Scientist: How does the starting minibinder sit on its target, a TetR/AcrR family transcriptional regulator?

Target: MSVHDADHPDGAEDRPAEDRPGADERIVAATLQLLRDRGPAGVNVEAVAAASGVAKTTIYRRYADRDALIVAAIDAATTEVTLPEGMSTYDTLHWLLGAARVRVQDIVGRGTVAAILIDDDGQFTEQLRVMIRHRSHQLVAFLDEAVARGDLRQGLDVKLTVSVLLGAAVGHVIRGGEPDEEWADRLLTLLWPALTPPAE

Starting design: MSRRERESFRRNGLYFSPQILRFAAQDVVADGLMTEEEAQAAIADVPERDLVRVFEALGVPRKTARSIVRQLRVAAAR

Modelled complex:
């Protein structure tokens, strides 16, 4: 009898599913790690199989090609966020900026941003653009509602505002600065007068 | 979609994964350009030119929009 079996506390076997990620979870994690380490050029089924421990045949069954792997991995890591309850419009935007910075820096990665900018492979980059537009809808809806409530100025160009906030997050990452919890506060303080109704 | 069909889309435009096609279809509804029922019907029935213009209104470049529309129609025919 192994020492492992004799030393297990009560209930060790009652959590096996939580302790063992499934194949899709392992594939996603490996793909995101490769994206961070090597950019999109370093992602392929062979590399993902080696990094995840999932057989190549299993990966091919689940993902049609390398682009589908990357799209699926980014999508899984950037699902809609649950907005915190009980916060002002200002505090909610501050929180969303922090979330956007983390997504750009830690999930999408500088290599992926560079690939979009170079745009020498439209087969890949157009899929990322569709996904980016899709993911922005939550913020657009939040801003539209804030305008309707009067928290933000009437006539605000909501889609442009989203573009400015995303651009600022990308710019922060591109400059190579470390994540800075104060960055979102400084940016929003700068922008706030433009977003809110004029003072009486 | 078969490998030959995917290769054909790549040669004649862009091929997009099913996940991306779903996002594009959902965006049309989310922006209020169509109801969900209208979007489902439009894939089968609306002329390609008009459906491409819907995606262009979302900010999708024309070439990308054409590829999306054509692929949605292939997927719907199955």

Colleague: The complexes and binding outcomes here are all computed, not measured. The binder's second helix lays Ile20, Phe23, Gln26, Asp27 and Asp31 along a helical target surface that includes Val130, Met131, His134 and His137. The preceding loop, Leu14 to Ser17, meets target Gln123, Glu126 and Gln127. Binder Arg10 pairs with target Asp65, and binder Thr64 touches Glu126.

Scientist: What does Phe23Asn do?

Colleague: Predicted binding is sharply reduced. The phenylalanine rests against target Asp75, Met131 and His134, whereas the variant cannot be placed reliably. Asparagine is probably too small and polar to cover that patch.

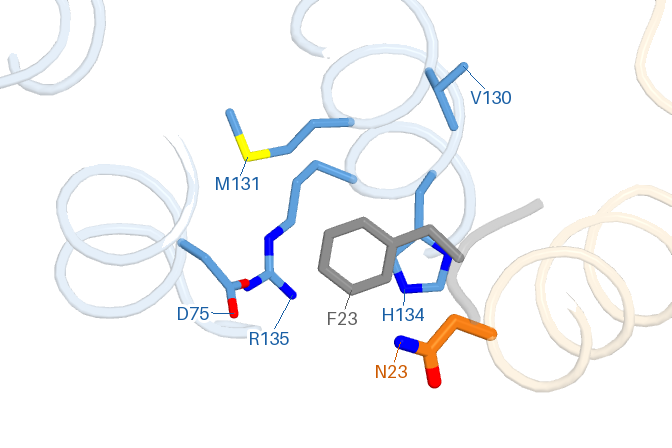
Phe23Asn overlaid on the earlier pose, with the old side chain gray, the new one orange, and target residues including Asp75, Met131 and His134 blue. These views use one predicted model apiece and draw its polar contacts as dashes; some don't hold up in repeat predictions, and the text doesn't count them.

Scientist: And Phe23Val?

Colleague: It is a far poorer predicted binder, also without a dependable pose. Valine is hydrophobic, but likely lacks the ring's reach and flat face.

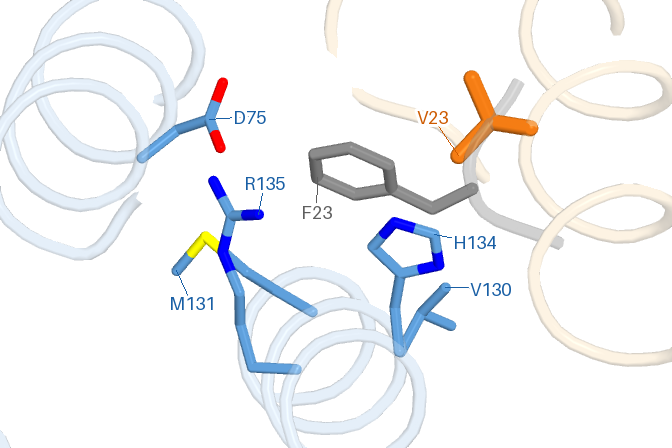
Phe23Val on the earlier pose, near target Asp75, Met131 and His134.

Scientist: What about Phe23Tyr?

Colleague: Predicted binding is improved, and this becomes the working design. Tyrosine keeps the ring's contacts and adds hydrogen bonds to target Asp75 and Arg135. Its hydroxyl seems to suit the patch's charged rim.

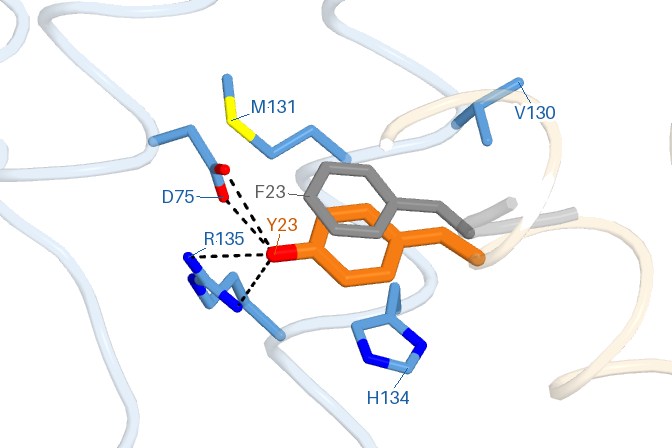
Phe23Tyr among target Asp75, Met131, His134 and Arg135.

Scientist: From there, Tyr23Arg?

Colleague: By the model, it is much less likely to bind, and no convincing complex forms. Arginine could in principle pair with target Asp75, but it gives up the ring and may be repelled by Arg135.

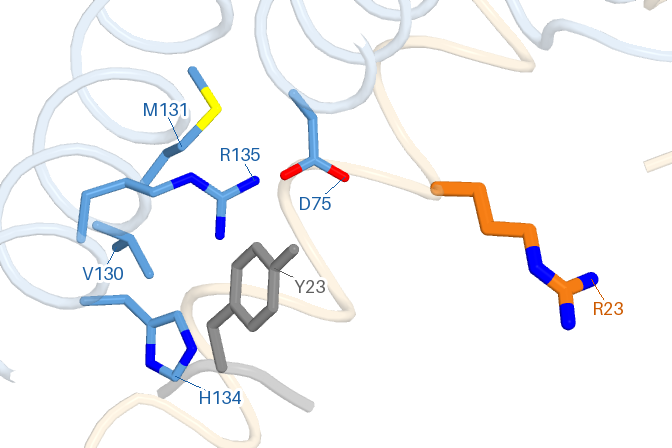
Tyr23Arg on the earlier pose, near target Asp75 and Arg135.

Scientist: How does Thr64Ala, in the fifth helix, fare?

Colleague: It gives a better predicted binder and is carried forward. Alanine still rests on target Glu126, though threonine's hydrogen bond is gone. That bond may be worth little, and alanine generally suits a helix better.

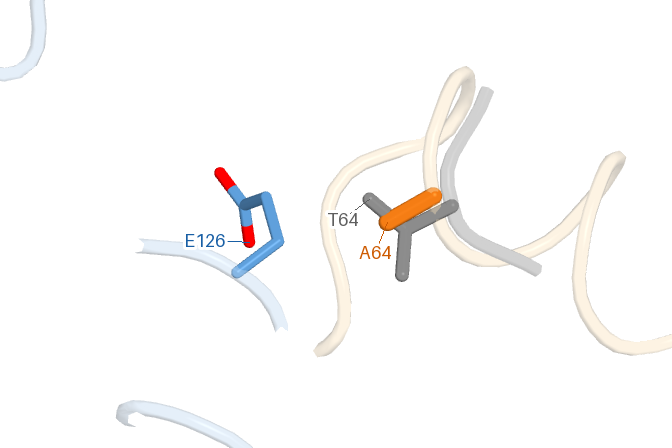
Thr64Ala beside target Glu126.

Scientist: What follows from Leu58Ala/Ala64Thr?

Colleague: Predicted binding is reduced. Threonine restores the hydrogen bond to target Glu126, while shortening Leu58 in the binder's fourth helix removes a faint contact with target Arg133. Undoing the previous step could account for the loss, so the effect of Leu58Ala is unclear.

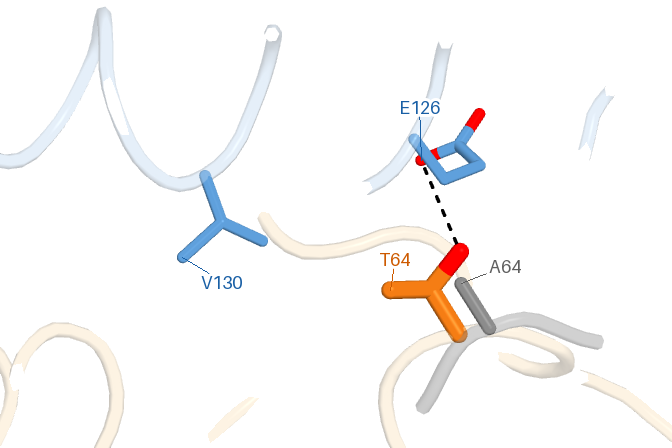
Ala64Thr beside target Glu126 and Val130.

Scientist: And Gln26Ser/Ile68Leu?

Colleague: That pair makes a much poorer predicted binder. Gln26 lies against target His134, which serine only grazes. Binder position 68, in the fifth helix, loses its light touch on target Val130, although binder Ser17 gains a hydrogen bond to Gln127. Lost packing is a plausible cause, but neither substitution can be blamed individually.

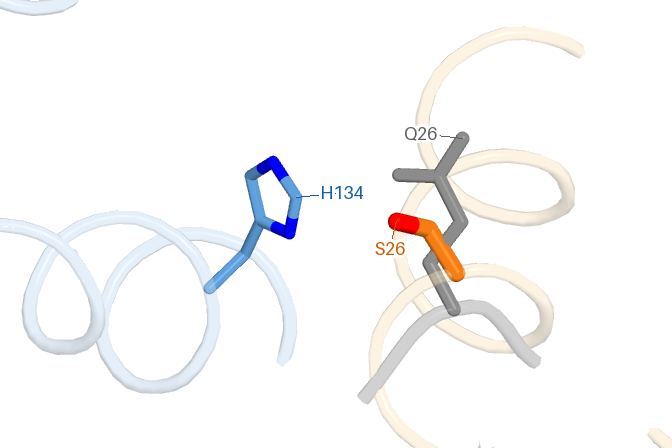
Gln26Ser beside target His134.

Scientist: What happens with Ala64Tyr?

Colleague: The model makes it less likely to bind. Alanine touches only target Glu126; tyrosine also reaches Gly122 and Gln123, hydrogen-bonding to the latter's backbone. Meanwhile, binder Tyr15 gains contact with the target's own Ala64, and binder Leu14 loses Glu126. The added bulk may disturb the binder's loop.

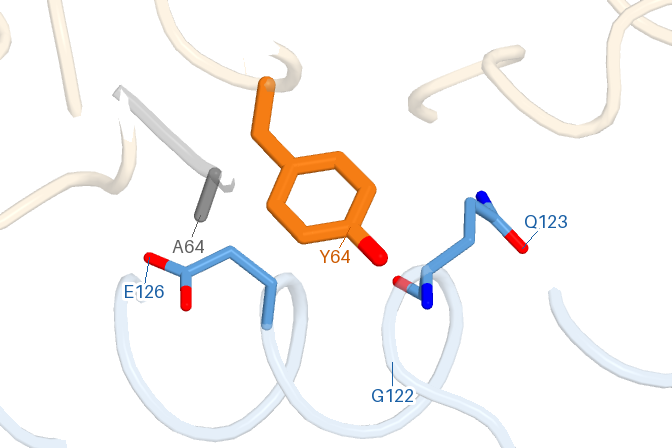
Ala64Tyr with target Gly122, Gln123 and Glu126.

Scientist: How about Asp27Leu?

Colleague: Predicted binding is greatly reduced, leaving no trustworthy pose. Aspartate lies against target His134 and His137 and hydrogen-bonds to both. Leucine cannot make those bonds and probably fits this polar spot badly.

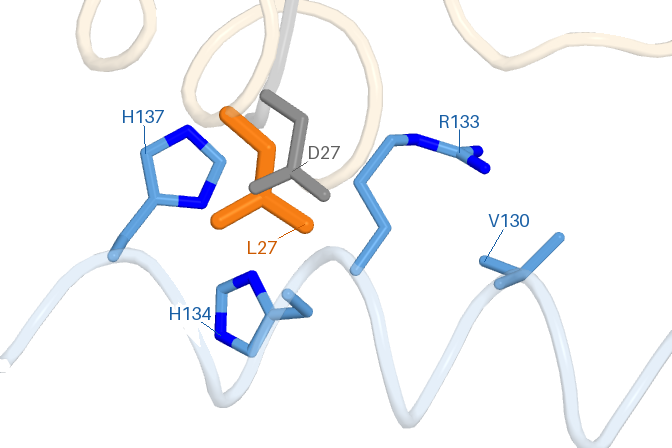
Asp27Leu on the earlier pose, near target His134 and His137.

Scientist: And Arg6Ile/Tyr23Asn?

Colleague: The variant is far less likely to bind, by the model, and its placement is uncertain. Arg6, in the binder's first helix, only brushes target Ala64, while Tyr23 supplies ring packing and hydrogen bonds. Given Phe23Asn, losing the ring is the likelier cause, though Arg6Ile may contribute.

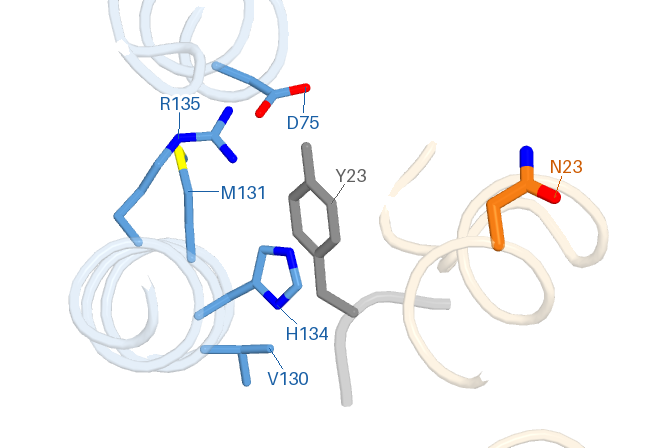
Tyr23Asn on the earlier pose, near target Asp75, Met131 and Arg135.

Scientist: What does Gln26Glu/Val69Ala give?

Colleague: A far poorer predicted binder, with no reliable pose. Glutamate puts a charge where glutamine meets target His134, next to the binder's already acidic Asp27. Binder Val69 has no lasting target contact but may support the fold. Either substitution could be responsible.

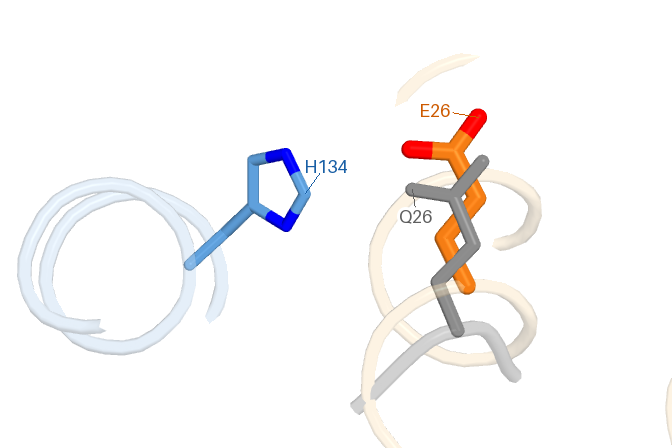
Gln26Glu beside target His134.

Scientist: What about Arg10Tyr, in the first helix?

Colleague: Predicted binding is strongly reduced, and the binder finds no clear seat. Neutral tyrosine cannot replace arginine's salt bridge with target Asp65, which suggests that positive charge matters here.

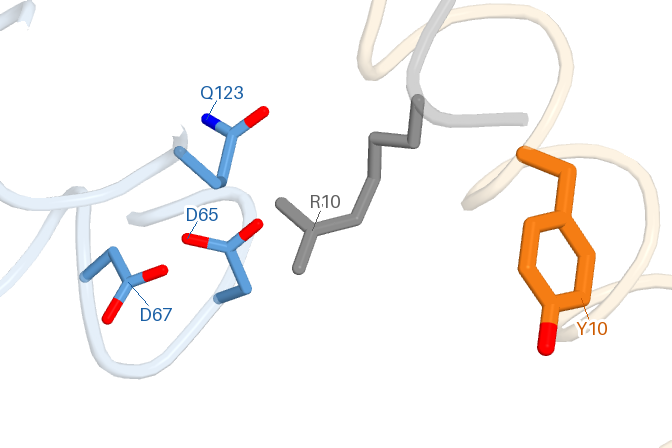
Arg10Tyr on the earlier pose, near target Asp65, Asp67 and Gln123.

Scientist: How does Leu14Phe/Asp31Leu compare?

Colleague: Predicted binding is essentially unchanged, so the working design stays. Phenylalanine keeps leucine's contacts with target Gly122 and Glu126 and adds Gln123. Position 31 trades a hydrogen bond to target His137 and a salt bridge with Lys159 for packing against His137, and binder Ile20 picks up target Met131. Gains and losses may cancel, or both may be small.

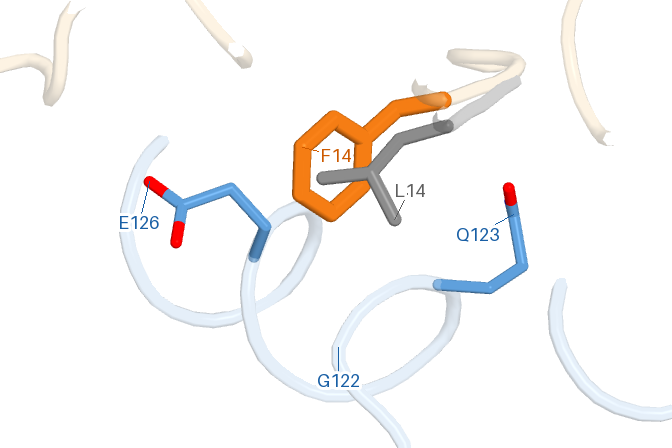
Leu14Phe with target Gly122, Gln123 and Glu126.

Scientist: And Phe16Tyr, in the same loop?

Colleague: It is much less likely to bind, by the model, which cannot dock it convincingly. Phenylalanine nestles against target Glu126 and Gln127. Unlike position 23, this spot may offer a hydroxyl neither room nor a well-placed partner.

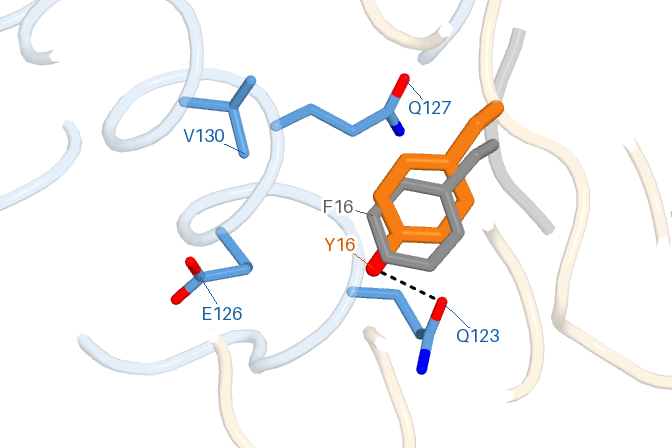
Phe16Tyr on the earlier pose, near target Glu126, Gln127 and Val130.

Scientist: What comes of Ala39Leu/Arg78Gln?

Colleague: Predicted binding is improved, and both substitutions join the working design. Neither position 39, in the third helix, nor 78, at the binder's end, has steady target contact before or after. The contacts do not explain this gain.

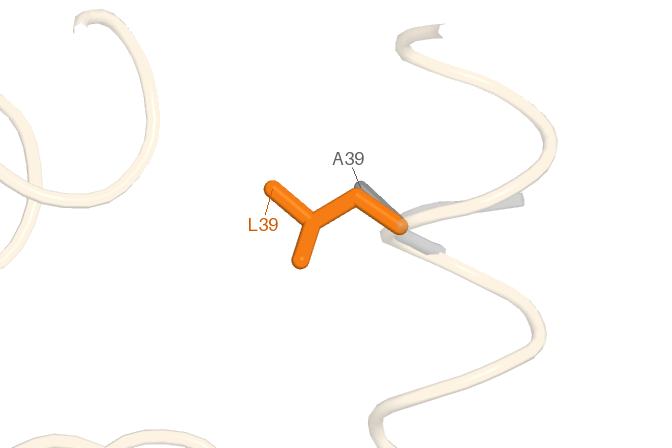
Ala39Leu, with no target residue close enough to draw.

Scientist: And Ser17Gln/Asp27Thr?

Colleague: Predicted binding is about the same, and the pair is not kept. Gln17 preserves the backbone hydrogen bond to target Gln127 and adds contact with target Ala68. Thr27 loses aspartate's bonds to the histidines and merely skims target Arg133 and His134, while binder Gln26 switches from packing against His134 to hydrogen-bonding with it. The new contacts may compensate, or small, polar threonine may be easier to accommodate than leucine.

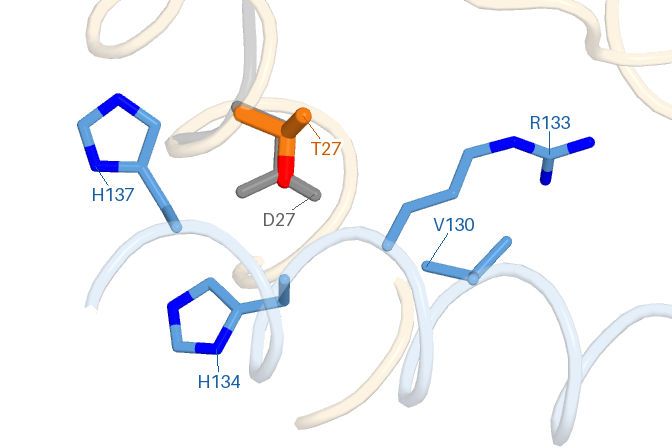
Asp27Thr near target Arg133, His134 and His137.

Scientist: Which design comes out best overall?

Colleague: The one carrying Phe23Tyr/Ala39Leu/Thr64Ala/Arg78Gln, a far better predicted binder than the start, with a confidently modelled interface.

Its sequence: MSRRERESFRRNGLYFSPQILRYAAQDVVADGLMTEEELQAAIADVPERDLVRVFEALGVPRKAARSIVRQLRVAAAQ

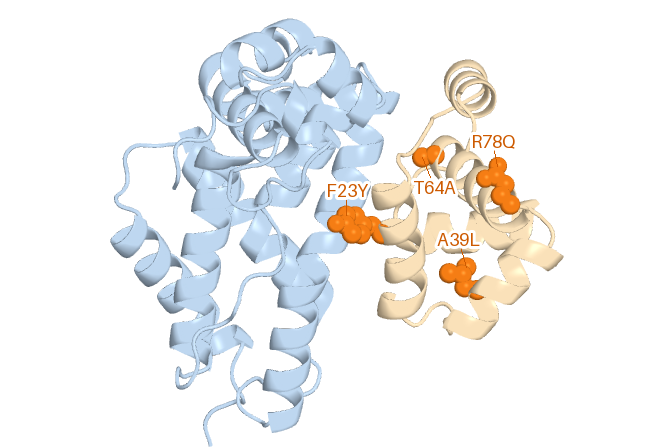
The whole final complex, with the target pale blue, the binder pale orange, and side chains that differ from the start as orange spheres.

Scientist: So what does this target want from a binder?

Colleague: The predictions favor an aromatic ring at binder position 23 against target Met131 and His134, preferably tyrosine, whose hydroxyl reaches Asp75. They favor phenylalanine at 16, arginine at 10 facing target Asp65, and a small alanine at 64 beside target Glu126. Binder Ile20 supplies hydrophobic contact with target Val71 and Val130, while the loop's backbone bonds to target Gln123 and Gln127.

Along the target's histidines, the favored design keeps polar Gln26, Asp27 and Asp31, although each aspartate can be replaced within a particular pair at no clear predicted cost. Binder Leu39 and Gln78 are favored as a pair, for reasons that remain unclear. The predictions argue against losing the ring at 23, adding a hydroxyl at 16, or placing leucine at 27 or tyrosine at 10 or 64. As position 64 shows, extra contacts need not make a better predicted binder.